# Changing an antibody Fv against a LysR-family protein, round by round

The target is a LysR-family regulatory helix-turn-helix protein from Acinetobacter bohemicus.

Target sequence: MQLNALRYFVMVATTGSFAATAKHFQVPPSSVSRFISGLEQEIGQQLFYRNTRSVRLTEIGENTMSKLGMYLILLISLTSRLQVRVLV

Starting Fv, numbered sequentially along each chain: VH: EVQLQQSGAELVRPGALVKLSCKASGFTSKTDQIHWVKQRPEQGLEWIGRIALRVGFAIYDPKFQGKASITADTSSNTAYLQLSSLTSEDTAVYYCARLFIKGPSAAMGYWGQGTSVTVSS VL: DIQMTQSPASLSVSVGETVTITCRASENILNLLAWYQQKQGKSPQLLVYAASSLFDGVPSRFSGSGSGTQYSLKINSLQSEDFGNYYCQHSDSDSPWTFGGGTKLEIK

Co-folded model of the target and the binder:
């Protein structure tokens, strides 16, 4: 499981937006979608209900979020900002 | 059990800045969102934006970028709406609302009591 | 942005009548539609989500229907507490959440 896939999953789950997630991590929206789809393939289940209008957690997605600790969620969110600052 | 308590009414002058608060109580989740809605006197509802409470990330209607700033304090489960460069057009009741999620759907399920902001010279 | 066109703008009816309010979206919103009630001087309250699902505590005389771009809220056998303003609203993930213009339901 790639760390970027978890970072994208958490941000999409909390914001409800692929576009906002892509903007936050400064990556193309297609990268966010591709990494999350890879995570879904790895576990064999969808994490989000998807259509052109809705991005909401499935029951499996909710279970995955519930197993992530609040500390880990904050770390994943903050490390994107720290990585950008360190690389620049 | 789910309650949103908003700060009190504001009477302010044009050009000023105001910061409204919305404290959530009861059970909270990792995906909580607070939404802000404007209602001018005798007018309909306008969505301002939302904030993902746990990560503090805000999304706005473009019409309110530059006017509104939405922030959060996760330690107190409080969201804030800051309005800048106030004019008479900003005179309104401002509601906060907490996201309700069921399956693929979401809606503003729980509403605060509203905060009246009056901008007068 | 997705535009929500709500009709009628106002309606004058009597207790016991059945009322239908309509909401048309400028694009297919895939049942991502909610209905809210706002009584005079009060906060809005959620009635219906997902086009047709009743929120907890909402009386069964309220029902939502529709799909695609066309949605309706029906109120059977109006009660005195049902008078007020009604708003539809879509909840698209990547667009501003837009409300309809509202329908004022008044006592005849």
């Amino acid at each position: 499981m790639q760390l970027n896939a978890l970072r994208y999953f958490v941000m999409v789950a909390t914001t409800g937006s692929f576009a906002a997630t892509a903007k936050h991590f400064q990556v193309p929206p297609s990268s966010v979608s591709r990494f999350i789809s890879g995570l879904e393939q790895e576990i064999g289940q969808q994490l989000f209900y998807r259509n052109t209008r809705s991005v909401r957690l499935t029951e499996i997605g909710e279970n995955t979020m519930s197993k992530l600790g609040m500390y880990l969620i904050l770390l994943i969110s903050l490390t994107s900002r720290l990585q950008v600052r360190v690389l620049v | 059990e789910v309650q949103l308590q908003q700060s009190g009414a504001e009477l302010v002058r044009p050009g000023a800045l105001v910061k409204l608060s919305c404290k959530a109580s009861g059970f909270t989740s990792k995906t909580d969102q607070i939404h802000w809605v404007k209602q001018r006197p005798e007018q309909g509802l306008e969505w301002i934006g939302r904030i993902a409470l746990r990560v503090g990330f805000a999304i706005y209607d473009p019409k309110f970028q530059g006017k509104a700033s939405i922030t959060a304090d996760t330690s107190s489960n409080t969201a804030y709406l800051q309005l800048s460069s106030l004019t008479s057009e900003d005179t309104a009741v401002y509601y906060c609302a907490r996201l309700f999620i069921k399956g693929p759907s979401a809606a503003m399920g729980y509403w605060g009591q509203g905060t009246s902001v009056t901008v007068s010279s | 942005d997705i535009q929500m066109t709500q009709s009628p703008a106002s309606l004058s009816v009597s207790v016991g009548e059945t009322v239908t309010i309509t909401c048309r979206a400028s694009e297919n919103i895939l049942n991502l539609l909610a209905w809210y009630q706002q009584k005079q001087g009060k906060s809005p309250q959620l009635l219906v989500y997902a086009a047709s699902s009743l929120f907890d505590g909402v009386p069964s005389r309220f029902s939502g229907s529709g799909s695609g771009t066309q949605y309706s809220l029906k109120i059977n056998s109006l009660q005195s507490e049902d008078f007020g303003n009604y708003y539809c609203q879509h909840s698209d993930s990547d667009s501003p959440w837009t409300f309809g213009g509202g329908t004022k339901l008044e006592i005849k």

Every structure and outcome here is a model's prediction, and none has been measured in an experiment.

## Round 1: VH P104G

VH Pro104, in CDR-H3, rests against target Tyr49 and makes a backbone hydrogen bond to target Ser54. Would you keep a glycine variant or drop it?

Prediction: Drop it; modelled binding suffers, and the starting design remains the incumbent, our best so far. The variant cannot be placed reliably. Glycine probably loosens the loop while removing the ring that meets Tyr49.

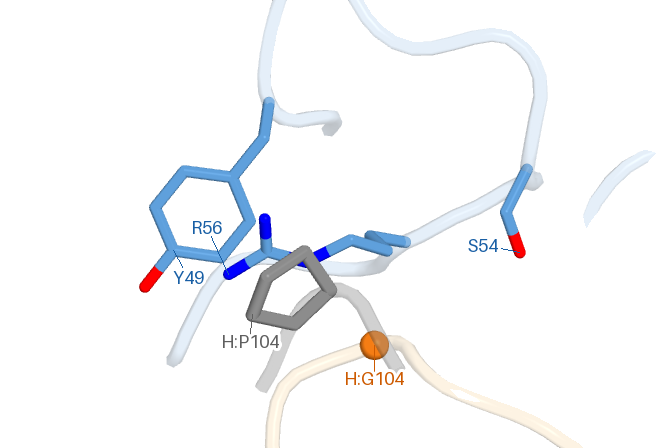
VH P104G beside target Tyr49, Ser54 and Arg56, with the old side chain gray, the new residue orange and the target's residues blue. These views use one predicted model apiece and draw its polar contacts as dashes; the text goes by what most predictions agree on, which may be fewer bonds.

## Round 2: VH P104Y

The same proline, next to target Tyr49 and Ser54, becomes tyrosine. Does binding drop?

Prediction: Yes, it is expected to drop, and the incumbent stays. No dependable binding geometry emerges. Since both a smaller and a larger residue lose ground, proline's compact, rigid ring may be what matters.

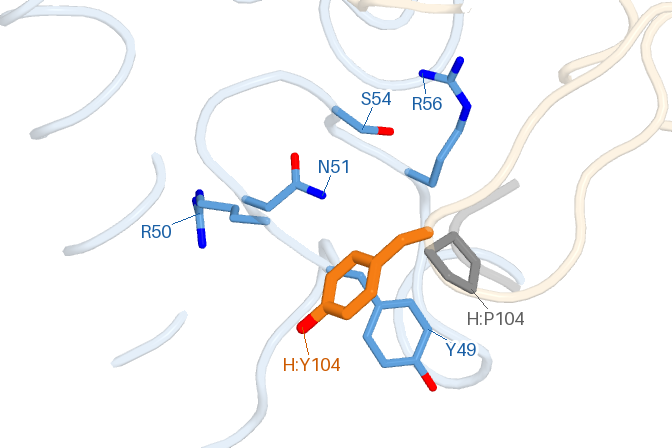
VH P104Y among target Tyr49, Asn51, Ser54 and Arg56.

## Round 3: VH I59A and VL S93P

VH Ile59, in CDR-H2, touches target Ala20. VL Ser93, in CDR-L3, hydrogen-bonds to the backbone of target Arg53 and Val55. If you ordered the variant with alanine and proline here, would it bind better or worse than the incumbent?

Prediction: Worse; computed binding falls, so neither change is kept. The new contacts are uncertain. Proline lacks serine's hydroxyl and backbone NH, and alanine has less reach than isoleucine, so either could be responsible.

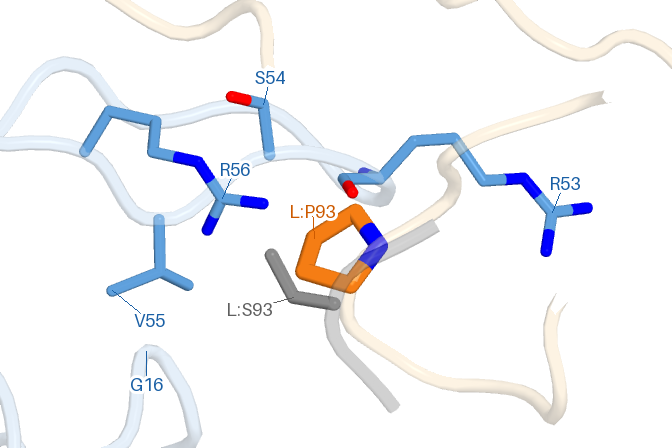
VL S93P, laid onto the earlier design's pose, near target Arg53, Ser54 and Val55.

## Round 4: VH A106E and VL D94E

VH Ala106, in CDR-H3, lies against target Arg56, while VL Asp94, in CDR-L3, hydrogen-bonds to target Ser17. With glutamate at both positions, does the Fv bind more or less avidly?

Prediction: Far more avidly, according to the model, and this becomes the incumbent. VL Glu94 keeps the Ser17 bond, nestles against target Ser17 and Phe18, and hydrogen-bonds to the Phe18 backbone. VH Glu106 still touches Arg56. Target Arg53 loses its close fit with VL Glu27 and a hydrogen bond from VL Ser93.

The longer acid at VL 94 plausibly reaches the start of a target helix, where backbone NH groups welcome a carboxylate. An acid should also suit positively charged Arg56, so neither change can claim the gain alone.

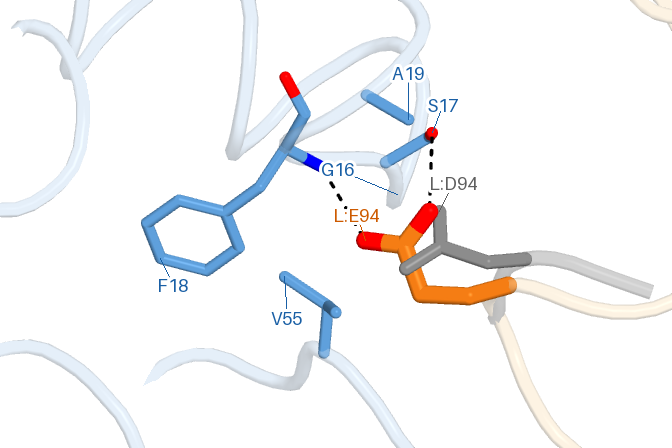
VL D94E with target Gly16, Ser17, Phe18 and Ala19.

## Round 5: VL N28W

VL Asn28, in CDR-L1, uses its backbone to hydrogen-bond to target Arg53. Is tryptophan here affinity-enhancing, affinity-reducing or neutral?

Prediction: Strongly affinity-reducing in the model, so asparagine stays. There is no trustworthy structure to explain the loss. A backbone bond could survive a side-chain swap, but the bulky indole may reshape the loop that presents it.

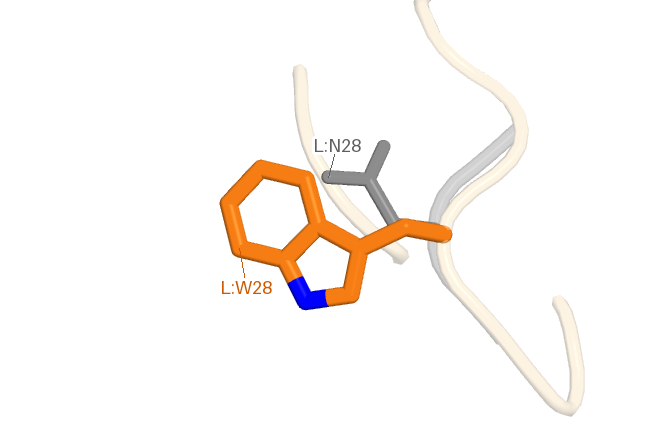
VL N28W, with no target residue close enough to be drawn.

## Round 6: VH Q33H and VL E94F

VH Gln33, in CDR-H1, hydrogen-bonds to the backbone of target Thr14 and Thr15, and VL Glu94 bonds to target Ser17 and Phe18. Are histidine and phenylalanine in their places likely to be harmful?

Prediction: Yes, very harmful to predicted binding, and both are discarded. The model finds no convincing arrangement. Phenylalanine cannot reproduce glutamate's hydrogen bonds, and histidine may miss glutamine's geometry, though their effects cannot be separated.

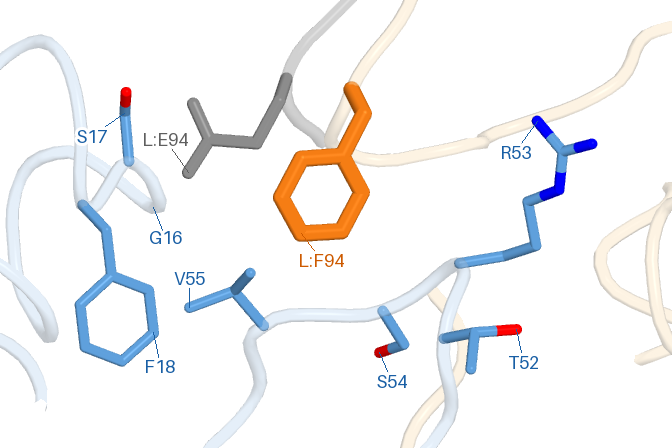
VL E94F near target Ser17, Phe18, Arg53 and Val55.

## Round 7: VH A52T and VH P104G

VH Ala52, in CDR-H2, sits against target Thr14, while VH Pro104 meets target Tyr49 and Ser54. Would you keep the variant with threonine and glycine here?

Prediction: Drop it; computed binding suffers badly, with no reliable view of the contacts. P104G was already unfavorable alone in the starting design and probably contributes. Whether the branched threonine adds crowding remains open.

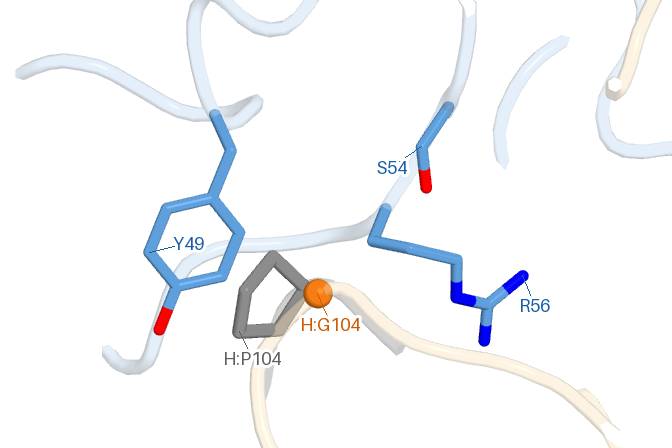
VH P104G with target Tyr49, Ser54 and Arg56.

## Round 8: VH F57G and VL E27L

VH Phe57, in CDR-H2, spans target Thr15, Ala20 and His24. VL Glu27, in CDR-L1, forms a salt bridge with target Arg53. Does binding drop when they become glycine and leucine?

Prediction: Yes, predicted binding drops sharply, and the incumbent stands. The variant's placement is unresolved. Removing a broad aromatic surface and neutralizing a charge partner could each be costly.

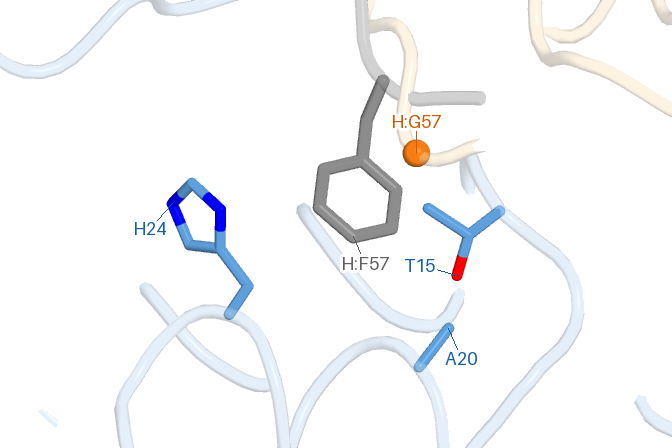
VH F57G beside target Thr15, Ala20 and His24.

## Round 9: VH R50G

VH Arg50, in CDR-H2, hydrogen-bonds to the backbone of target Thr15 and Gly16. Before ordering the glycine variant, would you expect better or worse binding?

Prediction: Far worse in the model, so arginine is retained. No clear complex emerges. Arginine probably suits the exposed carbonyls at the end of this target helix, and glycine has no side chain to reach them.

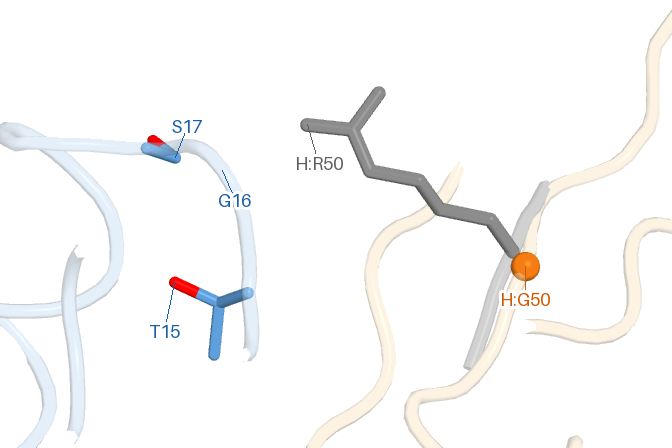
VH R50G, laid onto the earlier design's pose, near target Thr15, Gly16 and Ser17.

## Round 10: VL E27W and VL D92Y

VL Glu27 and VL Asp92, from CDR-L1 and CDR-L3, both form salt bridges with target Arg53. With tryptophan and tyrosine instead, is binding more or less avid?

Prediction: Much less avid, the model suggests, and the acids stay. The resulting contacts are too uncertain to describe. Aromatic rings can stack against arginine, but this pair seems a poor substitute for negative charge.

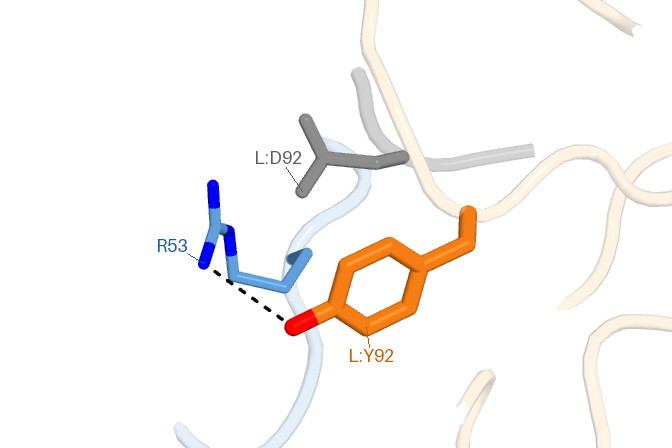
VL D92Y next to target Arg53.

## Round 11: VL L32V

VL Leu32, in CDR-L1, touches target Arg53 and Ser54. Would you classify the shorter valine as affinity-enhancing, affinity-reducing or neutral?

Prediction: Affinity-enhancing as computed, making this the new incumbent. Valine keeps the Arg53 contact and lets go of Ser54, which now lies against VH Glu106. VH Thr31 also gains contact with target Ala13. The smaller side chain may let the whole interface settle more comfortably.

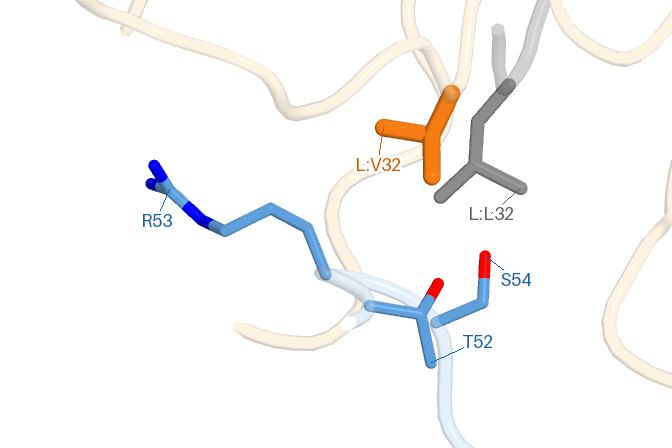
VL L32V alongside target Thr52, Arg53 and Ser54.

## Round 12: VH P104T and VL L30D

In this incumbent, VH Pro104 rests on target Tyr49, and VL Leu30, in CDR-L1, lies along target Thr52 and Arg53. Is switching them to threonine and aspartate likely to hurt?

Prediction: Yes, modelled binding is far weaker, and neither is carried forward. VH Thr104 trades the Tyr49 contact for a backbone bond to target Ser54, and VL Asp30 touches only Arg53. VH Gly103 gains a backbone bond to target Arg56, but VH Glu106 loses its contact with Arg56, including a salt bridge present in the incumbent. VH Thr31 also leaves target Ala13. The added hydrogen bonds apparently cannot repay these losses.

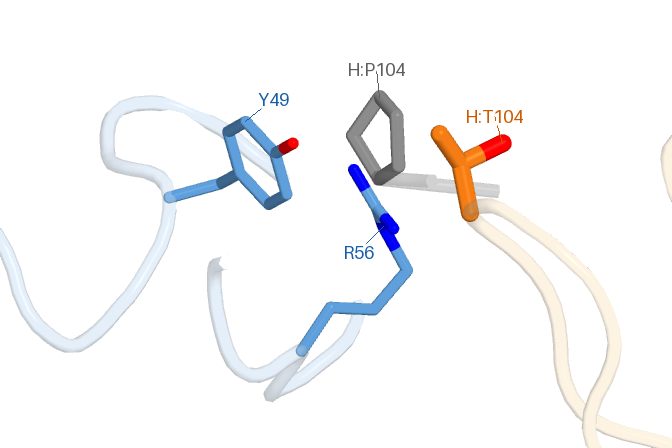
VH P104T with target Tyr49 and Arg56.

## Round 13: VH T31S and VH G103L

VH Thr31, in CDR-H1, contacts target Ala13, while VH Gly103, in CDR-H3, only grazes target Tyr49 and Arg56. Would you keep or drop the serine and leucine variant?

Prediction: Drop it; expected binding is much poorer, and the model cannot settle on a geometry. Serine gives up a methyl group, and leucine may crowd or strain CDR-H3. Either could account for the loss.

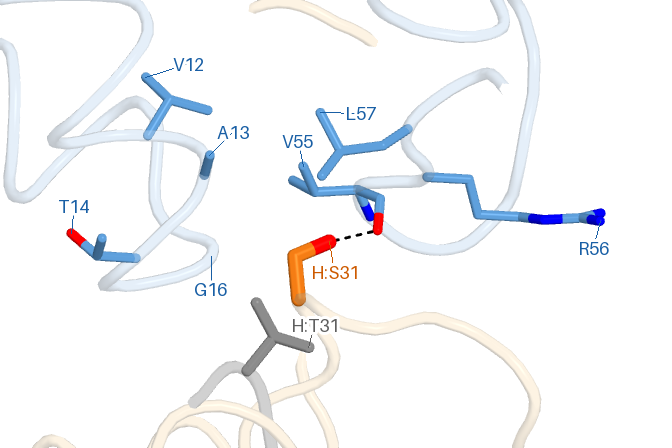
VH T31S near target Ala13, Thr14 and Leu57.

## Round 14: VH P104S and VH E106R

VH Pro104 touches target Tyr49, and VH Glu106 hydrogen-bonds to target Ser54 while pairing with target Arg56. Judge the serine and arginine variant: does binding drop?

Prediction: Yes, computed binding falls steeply, so the incumbent holds. VH Ser104 meets Arg56 instead of Tyr49, and VH Arg106 turns to target Val55, bonding to its backbone. VH Thr31, VH Ile101 and VL Ser93 lose their snug contacts with target Ala13, Arg56 and Val55, respectively. Charge reversal near Arg56 is a plausible cause, but so is losing the proline.

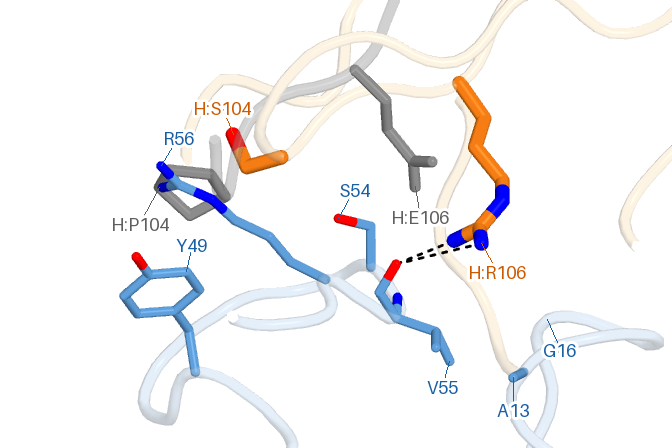
VH E106R and VH P104S among target Tyr49, Ser54, Val55 and Arg56.

## Round 15: VH F57I

VH Phe57 now covers target Met11, Thr15, Ala20 and His24. If you ordered the isoleucine variant, would it bind better or worse?

Prediction: Far worse by the model's estimate, and phenylalanine stays. Isoleucine keeps the other contacts but misses Ala20, and VL Val32 parts from target Arg53. Hydrophobicity alone seems insufficient here, and the ring's breadth and flatness probably matter.

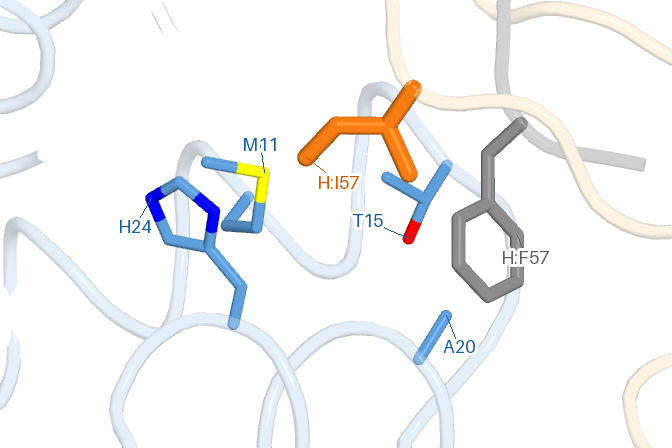
VH F57I with target Met11, Thr15, Ala20 and His24.

## Round 16: VL S91V

VL Ser91, in CDR-L3, just brushes target Arg53 and Ser54. With valine there, does the Fv bind more or less avidly?

Prediction: Apparently neither; modelled binding looks about the same, and the incumbent is kept. Valine is equally peripheral, which may explain the tolerance. Elsewhere, VH Lys30 meets target Ile73 and VH Arg54 meets target Met70, without evident benefit.

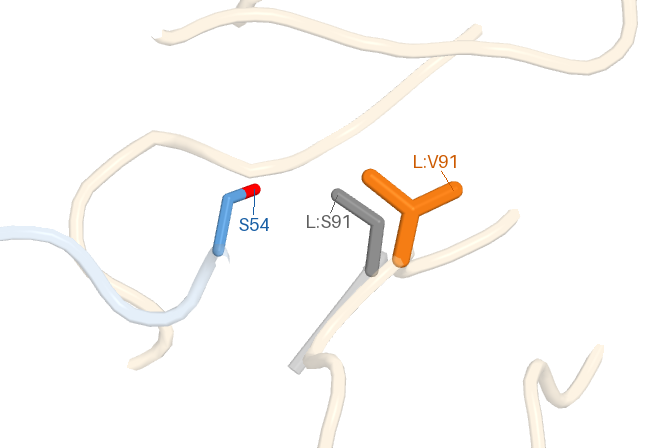
VL S91V near target Ser54.

## Round 17: VH T31L and VH R54L

VH Thr31 touches target Ala13, while VH Arg54, in CDR-H2, has no consistent partner on the target. Is leucine at both positions affinity-enhancing, affinity-reducing or neutral?

Prediction: Affinity-enhancing in the model, and both changes are kept. VH Leu31 retains Ala13 and reaches target Leu57, while VH Leu54 settles against target Thr14. VH Glu106 loses its close fit with target Ser54. Added nonpolar contact probably explains the gain, though each leucine's share is unknown.

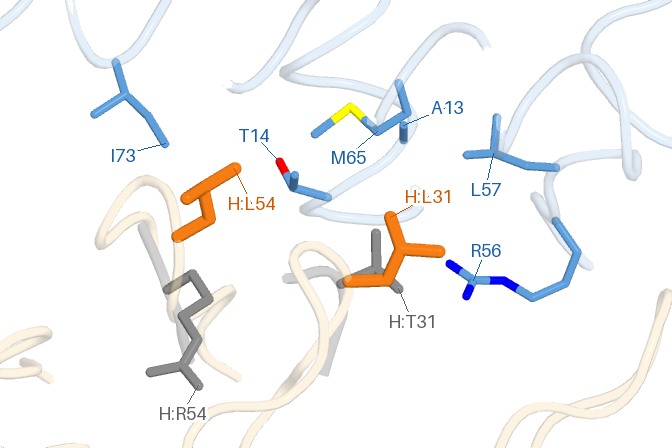
VH T31L and VH R54L among target Ala13, Thr14, Leu57, Met65 and Ile73.

## The resulting design

The best design overall is the round 17 variant, carrying VH T31L, R54L and A106E with VL L32V and D94E. It is predicted to bind far better than the start, and its interface is modelled with confidence.

Final sequence: VH: EVQLQQSGAELVRPGALVKLSCKASGFTSKLDQIHWVKQRPEQGLEWIGRIALLVGFAIYDPKFQGKASITADTSSNTAYLQLSSLTSEDTAVYYCARLFIKGPSEAMGYWGQGTSVTVSS VL: DIQMTQSPASLSVSVGETVTITCRASENILNVLAWYQQKQGKSPQLLVYAASSLFDGVPSRFSGSGSGTQYSLKINSLQSEDFGNYYCQHSDSESPWTFGGGTKLEIK

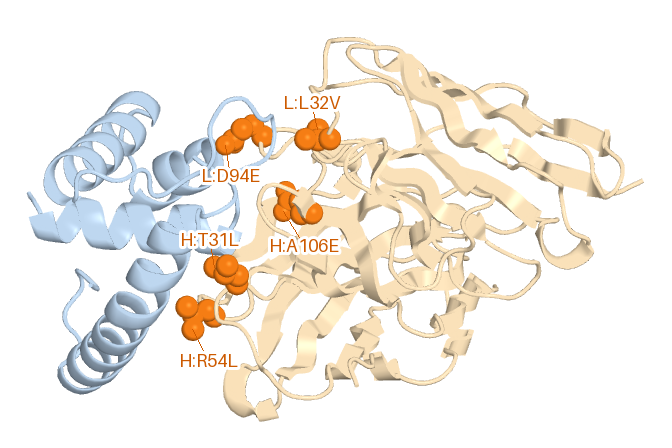
The whole final complex, with the target pale blue, the binder pale orange and the side chains that differ from the start as orange spheres.

## What this target wants from a binder

The predictions favor acids facing the arginines of the target's loop: VL Glu27 and Asp92 for target Arg53, and VH Glu106 for target Arg56. Around them, VL Asn28 and Ser93 supply backbone hydrogen bonds, while VL Leu30, a compact VL Val32 and a rigid VH Pro104 provide nonpolar contact.

Where target residues 14 to 19 turn from one helix into the next, the predictions favor long polar side chains that reach the backbone, namely VH Gln33, VH Arg50 and VL Glu94. Nearby, they favor hydrophobic cover, with a phenyl ring at VH 57 over target Met11, Thr15, Ala20 and His24, and leucines at VH 31 and 54 beside target Ala13, Leu57 and Thr14.

The clearest things to avoid, each tested alone, are glycine or tyrosine at VH 104, glycine at VH 50, isoleucine at VH 57 and tryptophan at VL 28. Paired changes give less specific evidence, but they argue against stripping or reversing the interface's negative charges, or giving up the side chains that hydrogen-bond to the target's backbone.